An exposed patch of hydrocarbon with charges around its edge poses an awkward chemical problem. Nonpolar side chains offer surface to bury but little sense of direction, while charged side chains and backbone groups are costly to pull out of water without a suitable partner. The site on this target, an anti-sigma factor antagonist from Saccharothrix, is such a patch: mostly aliphatic helical surface, with a phenylalanine on a neighbouring loop.

Target sequence: MTPTSGSRGPRAGFSCECRTGEGTTVITVSGEVDIVAADRIQDYLVRDGLGPDGIRLDLGGVTFMGVAGLAVLLHAADLCRDHGMDLTLVASPEVTRVVKLIDATSGLVDHLIPVGADPR

The starting design, an 84-residue minibinder: MKKYANVEMMGRNRKTGKIDLVEEKVEVKDYSDKEIENVFDEGKEAFKEFYRKKHGTINLKIIIYQIRTPERVALKPIEMDNEN

Co-folded model of the target and the binder:
């Protein structure tokens, strides 16, 4: 994916961290996921060293998810399917809403764990 | 004063899975539901023509279209075209 608007940085308050332990890679994201932020997340997905058991995308702190962020989620789902890996999407209310709106075209709801909802 | 919407469009190639993403700033008359729907309709056709010119065919699995204004965000999955 080639950015069209140059090399601007991500919006203030965005953070993205990646760690691998016990066979699972955890990518933790907070803030707004625009095209620049999505590229940062995508970089972790294309690196060597992903845990063989799967990927956990912790999006519980995400306050906005643009289409570029959704594209990264689709890539993660394909990657996990192609390699027999598990995918888990821990989703803030914003991410949950967006994923459910496109479920018929994406299939991402199958991987979703909403947070901020009261399960009780 | 002029009003603008930020438009993000994504299409995914049916065979390769490759994603094309376009972001544009579009002048709008207002932020009414009718104007937003016009932007969706025009953007869909413009993206399909862009995709056809770039790749020679329209072979898309999904098109996801998001419009962001100061007042709200509207997101619409657009019906996929069969076999072009």
């Amino acid at each position: 994916m080639t950015p069209t608007s140059g090399s601007r940085g991500p919006r203030a308050g965005f953070s993205c961290e990646c760690r691998t332990g016990e066979g699972t890679t955890v990518i933790t994201v907070s803030g707004e996921v625009d095209i620049v932020a999505a590229d940062r997340i995508q970089d972790y997905l294309v690196r060597d060293g992903l845990g063989p058991d799967g990927i956990r995308l912790d999006l519980g702190g995400v306050t906005f998810m643009g289409v570029a962020g959704l594209a990264v989620l689709l890539h993660a789902a394909d990657l996990c399917r192609d390699h027999g890996m598990d995918l888990t999407l821990v989703a803030s209310p914003e991410v949950t809403r967006v994923v459910k709106l496109i479920d018929a075209t994406s299939g991402l709801v199958d991987h979703l764990i909403p947070v901020g909802a009261d399960p009780r | 004063m002029k009003k603008y919407a930020n438009v993000e469009m994504m299409g995914r190639n049916r065979k390769t899975g490759k994603i094309d993403l376009v972001e544009e700033k579009v002048e709008v008359k207002d932020y009414s539901d009718k104007e937003i729907e016009n932007v969706f309709d025009e953007g869909k056709e413009a993206f399909k023509e862009f995709y056809r010119k770039k790749h020679g065919t329209i072979n898309l699995k999904i098109i996801i279209y998001q419009i962001r204004t100061p007042e709200r965000v509207a997101l619409k999955p657009i019906e996929m075209d069969n076999e072009n």

The starting binder met the site with its beta strands. Its Glu8, Met10, Ile19, Leu21 and Gln66 gathered along the target helix carrying Val67, Ala71 and Leu74, and its Arg12 paired with target Asp78. Binder Ile62 and Ile64 touched target Thr105 and Ile102, respectively, while binder Arg68 and Val73 lay against target Phe64.

All structures and binding outcomes here were predicted on a computer, and none was measured. Each variant made one swap in the running best, which at first was the starting design.

## Variant 1: Arg12Val

Computed binding went down with Arg12Val, on the binder's first strand. The arginine had formed a salt bridge with target Asp78, an interaction that short, uncharged valine cannot make. That loss was a likely cause, although the variant could not be placed reliably on the target.

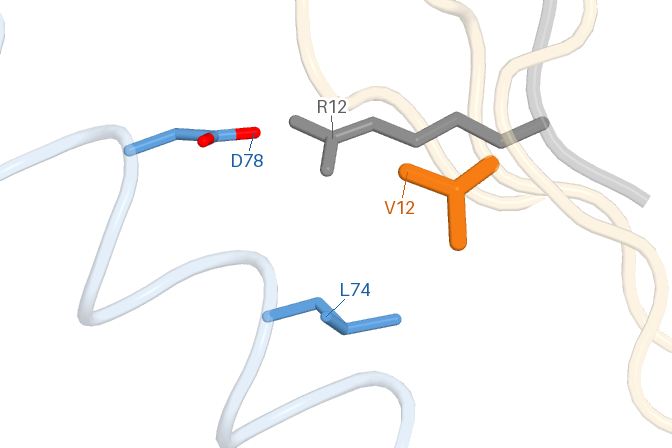
Arg12Val near target Leu74 and Asp78, with the old side chain in gray, the new one in orange and target residues in blue. In every panel, a dashed line is a polar contact in that particular model; some don't hold up in repeat predictions, and the text doesn't count them.

## Variant 2: Leu21Lys

Leu21Lys, on the second strand, ranked lower than the running best. Leucine had nestled against target Ile35, Val67 and Ala68, all nonpolar. Where the lysine ended up was uncertain, but its charged tip would probably have found little there to compensate for leaving water.

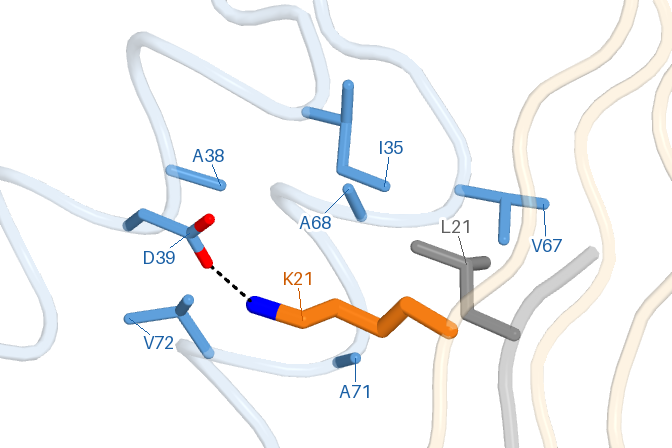
Leu21Lys among target residues including Ile35, Val67, Ala68 and Ala71.

## Variant 3: Arg12Ile

The Arg12Ile swap was predicted to be damaging. No dependable bound structure emerged to show what replaced the salt bridge to target Asp78. Isoleucine offers more hydrocarbon than valine, but the extra surface was apparently no substitute for the charge pair.

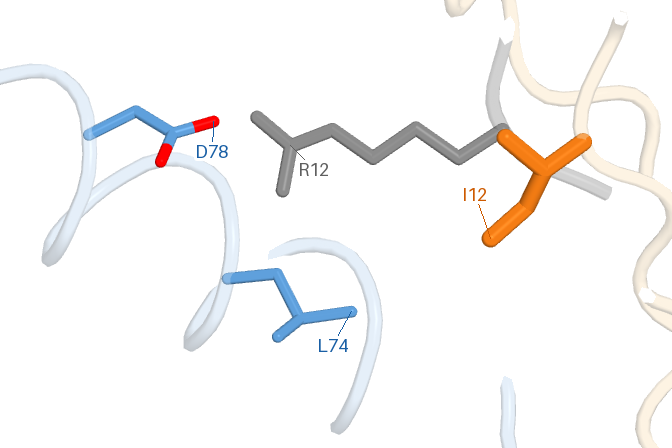
Arg12Ile beside target Leu74 and Asp78.

## Variant 4: Arg12Pro

With Arg12Pro, computed binding went down sharply. The binding geometry was left in doubt, but proline has two plausible liabilities here. It cannot pair with target Asp78 as arginine did, and its ring removes the backbone NH and restricts the chain in ways that often disturb a beta strand.

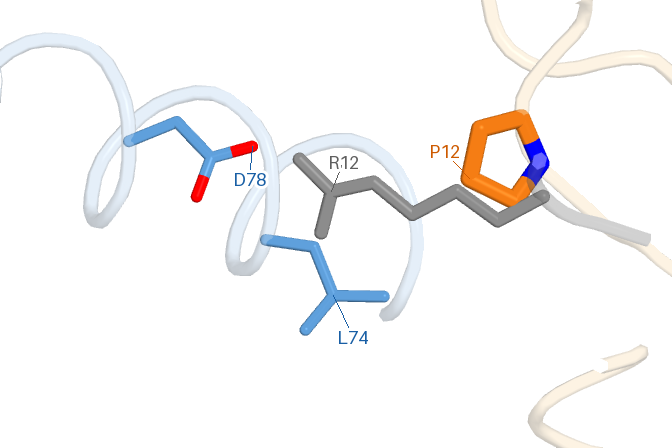
Arg12Pro superimposed on the earlier design's pose, with target Leu74 and Asp78.

## Variant 5: Met10Arg

Met10Arg, on the first strand, ranked far lower. Methionine had stretched across target Val67, Ala71 and Leu74, which form a nonpolar stripe on successive helical turns. The new complex was too uncertain to read, but burying a charged guanidinium group against that stripe would be expected to cost a great deal.

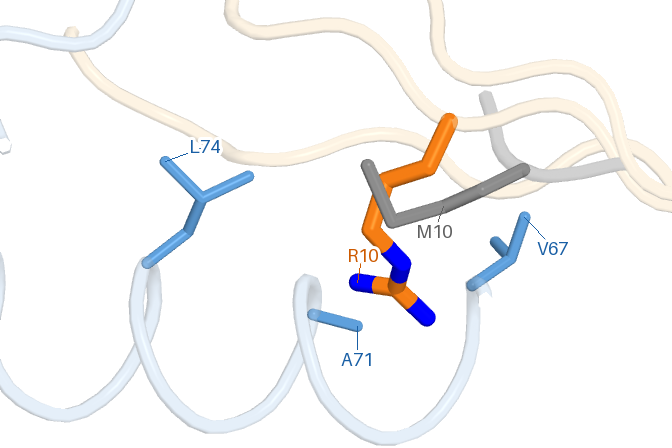
Met10Arg with target Val67, Ala71 and Leu74.

## Variant 6: Arg12His

Arg12His brought computed binding down. Histidine is polar, but it is shorter than arginine and mostly uncharged at neutral pH, so it probably could not reproduce the salt bridge with target Asp78. Its own contacts could not be assigned with confidence.

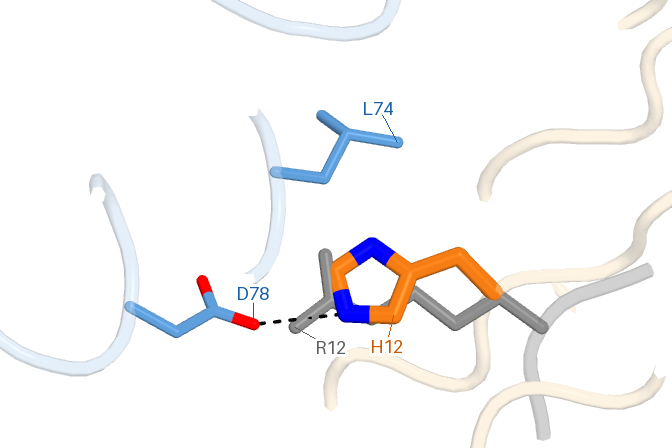
Arg12His alongside target Leu74 and Asp78.

## Variant 7: Met10Tyr

The Met10Tyr swap was predicted to be severely damaging. Flexible methionine had followed the contour of target Val67, Ala71 and Leu74, whereas the tyrosine variant found no convincing fit. A rigid ring tipped with a hydroxyl may have been too bulky, too polar or both.

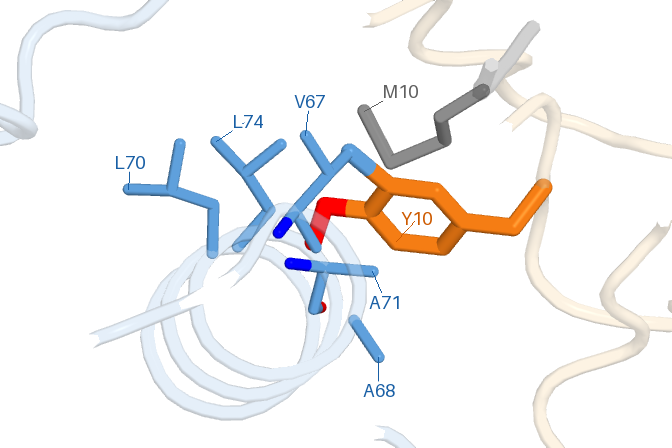
Met10Tyr with target Val67, Ala68, Leu70, Ala71 and Leu74.

## Variant 8: Gln66Trp

On the third strand, Gln66Trp ranked lower, leaving the starting design as the running best. Glutamine had rested against target Gly66 and Val67 and formed a hydrogen bond to the Val67 backbone. Tryptophan's placement was unresolved, but a broad indole would probably struggle to approach the main chain as the slim amide had.

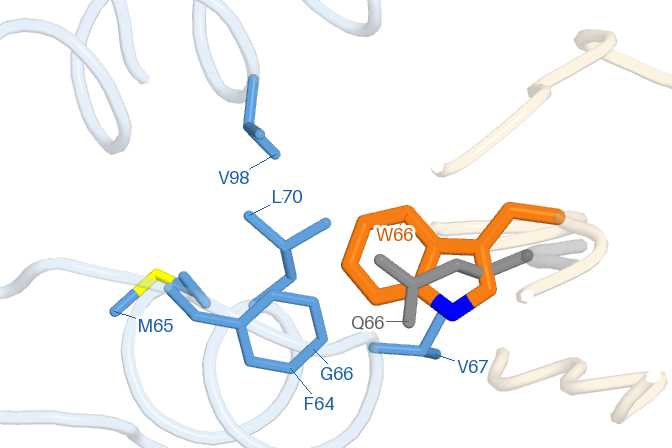
Gln66Trp overlaid on the earlier design's pose, with target residues including Phe64, Met65, Gly66 and Val67.

## Variant 9: Ile62Trp

Computed binding went up with Ile62Trp, also on the third strand, and this variant became the running best. Isoleucine had touched only target Thr105. Tryptophan kept that contact, reached target Leu74 and added a hydrogen bond to the Thr105 backbone, while binder Met10 gained contact with target Leu70.

Indole combines a wide nonpolar face with an NH donor, and this location seemed to have a use for both.

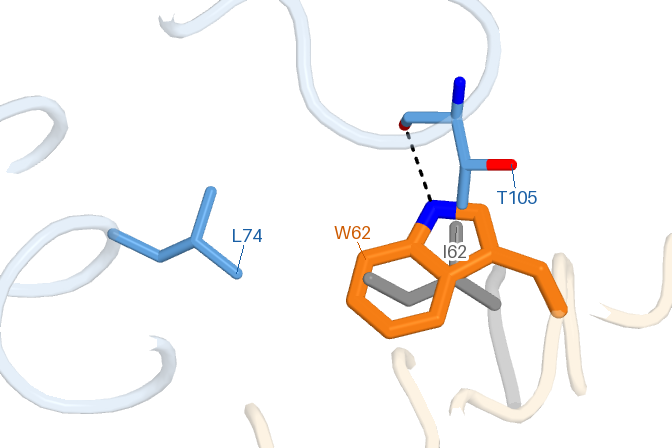
Ile62Trp with target Leu74 and Thr105.

## Variant 10: Glu8Lys

Glu8Lys, on the first strand, ranked far below the new running best. In that design, glutamate lay against target Val67 and formed hydrogen bonds to the backbone of Val67 and Ala68. Lysine retained only the packing. Binder Glu23 and Gln66 also lost touch with target Ile35 and Gly66, respectively, and binder Arg68 lost its salt bridge to target Glu32, though binder Pro77 picked up target Leu101.

Target Val67 and Ala68 begin a helix, where exposed backbone NH groups tend to welcome a negative charge. A positive side chain was probably a poor match for them.

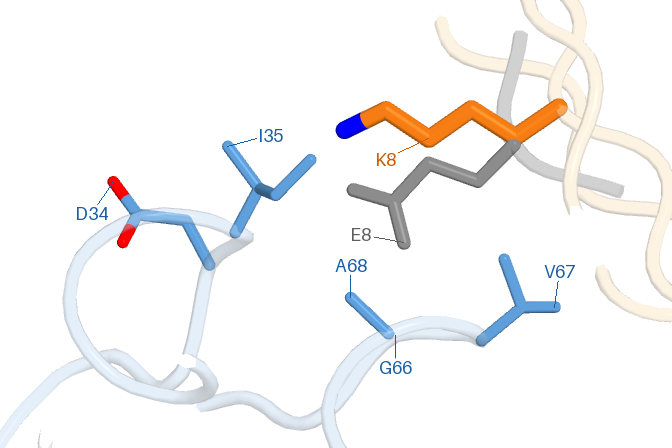
Glu8Lys near target Asp34, Ile35, Gly66, Val67 and Ala68.

## Variant 11: Tyr65Ile

The third-strand swap Tyr65Ile was predicted to be advantageous and was carried forward with Trp62. Tyrosine had merely grazed target Val67, and isoleucine made no consistent contact with the target, so the contacts did not explain the gain. One possibility is that isoleucine, which suits beta strands, helped the binder's own fold.

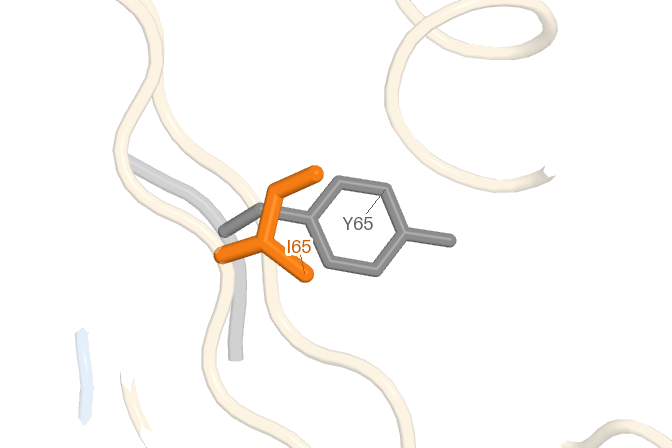
Tyr65Ile, with no target residue near enough to be drawn.

## Variant 12: Glu23Ser

Glu23Ser, on the second strand, left computed binding essentially unchanged and was not kept. Glutamate had leaned on target Ile35, whereas the shorter serine had no lasting contact with the target. That meeting of a charged side chain and a nonpolar one had apparently been worth little.

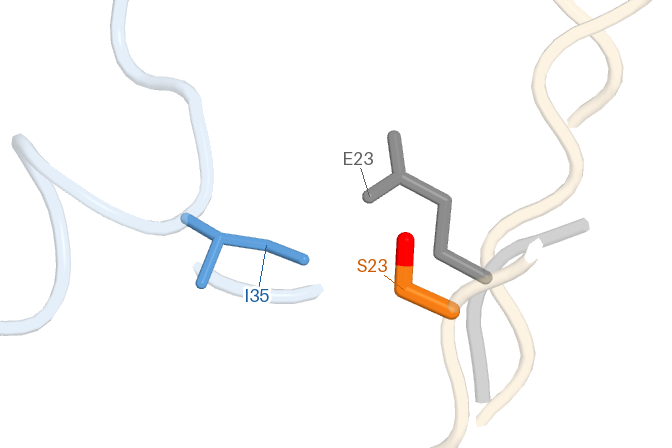
Glu23Ser beside target Ile35.

## Variant 13: Arg12Glu

Computed binding went down steeply with Arg12Glu. The salt bridge to target Asp78 disappeared, glutamate found no steady partner on the target, and binder Glu79 lost contact with target Thr105. Reversing the charge probably turned an attraction into a repulsion, consistent with the earlier signs that this position preferred a long, positive side chain.

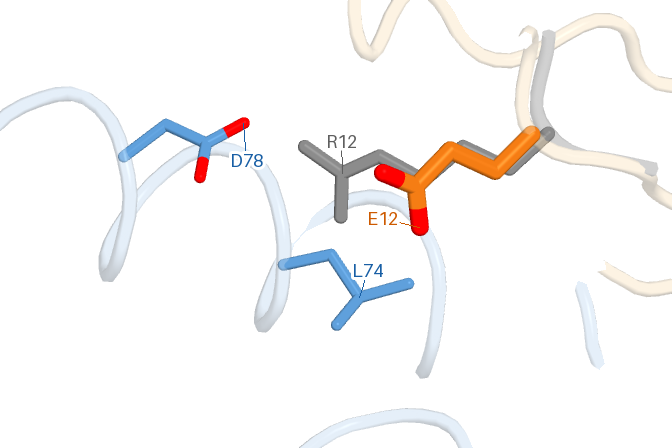
Arg12Glu with target Leu74 and Asp78.

## Variant 14: Ile19Leu

The second-strand swap Ile19Leu was predicted to be tolerated, ranking about level, so Ile19 stayed. Isoleucine had touched target Leu74, and leucine touched Ala71 as well. Elsewhere, binder Arg68 came close to the similarly positive target Arg11. These changes may have cancelled out, or the two isomers may simply have covered the helix equally well.

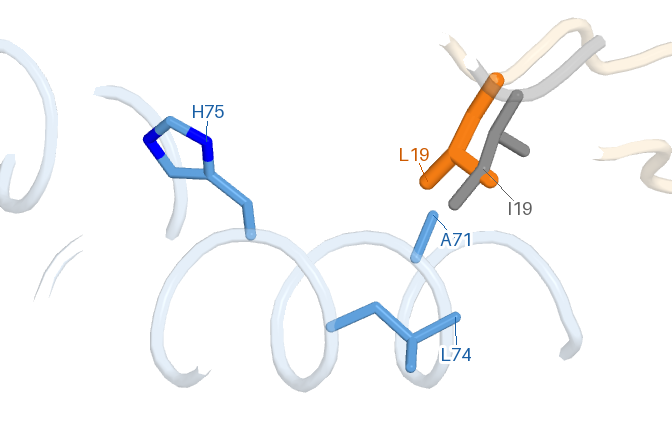
Ile19Leu near target Ala71, Leu74 and His75.

## Variant 15: Glu23Phe

Glu23Phe ranked higher and joined Trp62 and Ile65 in the running best. Both side chains lay against target Ile35, but phenylalanine could cover it without bringing a charge along, which probably made the contact more useful. The gain came even though binder Glu8 lost its hydrogen bond to the target Ala68 backbone and binder Gln66 no longer touched target Gly66.

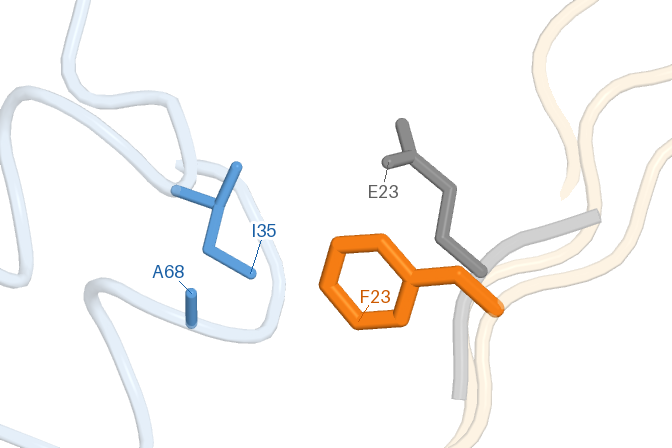
Glu23Phe with target Ile35 and Ala68.

## Variant 16: Glu8Asp

Computed binding held steady with Glu8Asp, and the running best kept its glutamate. The shorter aspartate still touched target Val67 but gave up the hydrogen bond to its backbone. Taken with the lysine result, this suggested that charge mattered more here than that particular bond.

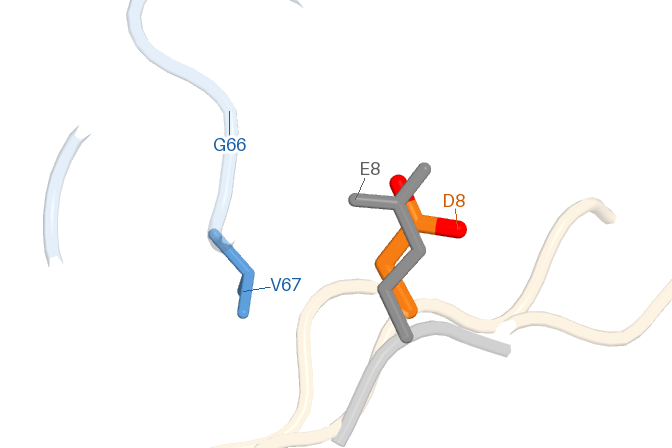
Glu8Asp beside target Gly66 and Val67.

## Variant 17: Phe23Ile

Phe23Ile ranked about the same as the running best and was not carried forward. Isoleucine preserved the contact with target Ile35. Binder Glu8 regained its hydrogen bond to the target Ala68 backbone, and binder Leu21 and Leu75 met target Val67 and Val98, respectively, with no net benefit. Nonpolar bulk, aromatic or aliphatic, seemed to be what counted at this position.

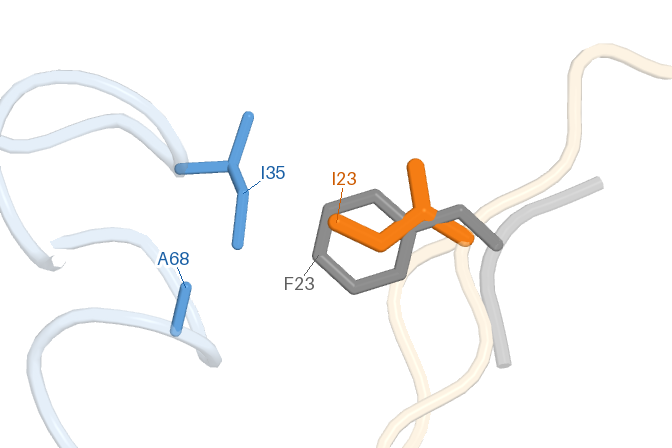
Phe23Ile near target Ile35 and Ala68.

## Variant 18: Met10Trp

Met10Trp was predicted to be highly damaging. Methionine had been fitted against target Val67, Leu70, Ala71 and Leu74, and replacing it left no trustworthy bound arrangement. Like arginine and tyrosine, tryptophan is larger than methionine, so lack of room was a plausible explanation for all three results.

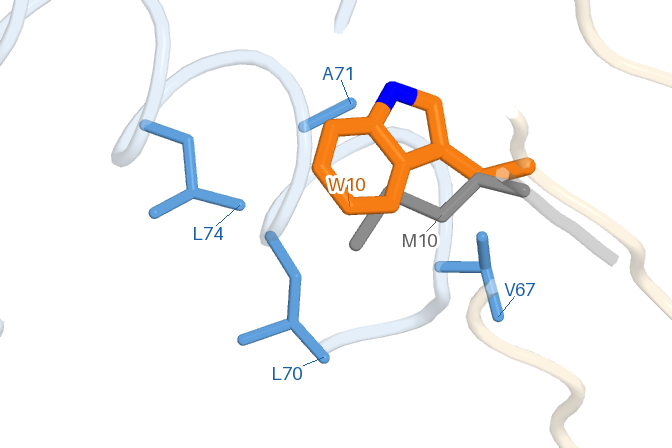
Met10Trp with target Val67, Leu70, Ala71 and Leu74.

## The overall best

Variant 15, carrying Ile62Trp, Tyr65Ile and Glu23Phe, finished as the best design. It ranked far higher than the start, and its interface was predicted with confidence.

Its sequence: MKKYANVEMMGRNRKTGKIDLVFEKVEVKDYSDKEIENVFDEGKEAFKEFYRKKHGTINLKWIIIQIRTPERVALKPIEMDNEN

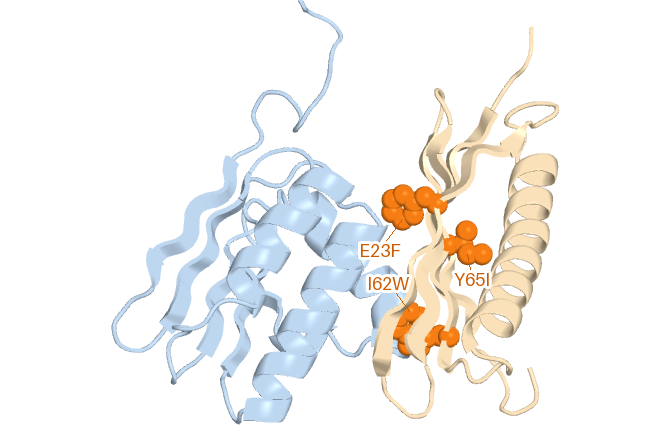
The whole final complex, with the target in pale blue, the binder in pale orange and the side chains that differ from the start as orange spheres.

## What this target wants from a binder

At the centre, the predictions favored a slender, flexible, nonpolar side chain: binder Met10, lying along the target helix from Val67 to Leu74. Bulk was welcome further out, with tryptophan at binder position 62 spanning target Leu74 and Thr105, and phenylalanine or isoleucine at binder position 23 covering target Ile35. Isoleucine and leucine served equally at binder position 19, and isoleucine was preferred to tyrosine at 65 without steadily touching the target.

Among the binder's polar residues, the predictions favored Arg12 opposite target Asp78, either acidic side chain at position 8 beside the start of the helix, and Gln66 bonding to the target backbone. Binder Ile64, Arg68, Val73 and Glu79 completed the interface against target Ile102, Phe64 and Thr105, but were never varied, so their preferences remained unknown.

The changes to avoid in the binder, on these predictions, were larger side chains at position 10, tryptophan at 66, charge reversal at 8, and loss of arginine at 12, especially to proline or glutamate. Lysine at 21 was also disfavored in the starting design, although Leu21 was not among the final contacts. Tryptophan sent computed binding up at one position and down at two others, suggesting that extra hydrophobic surface paid only where the target had room for it.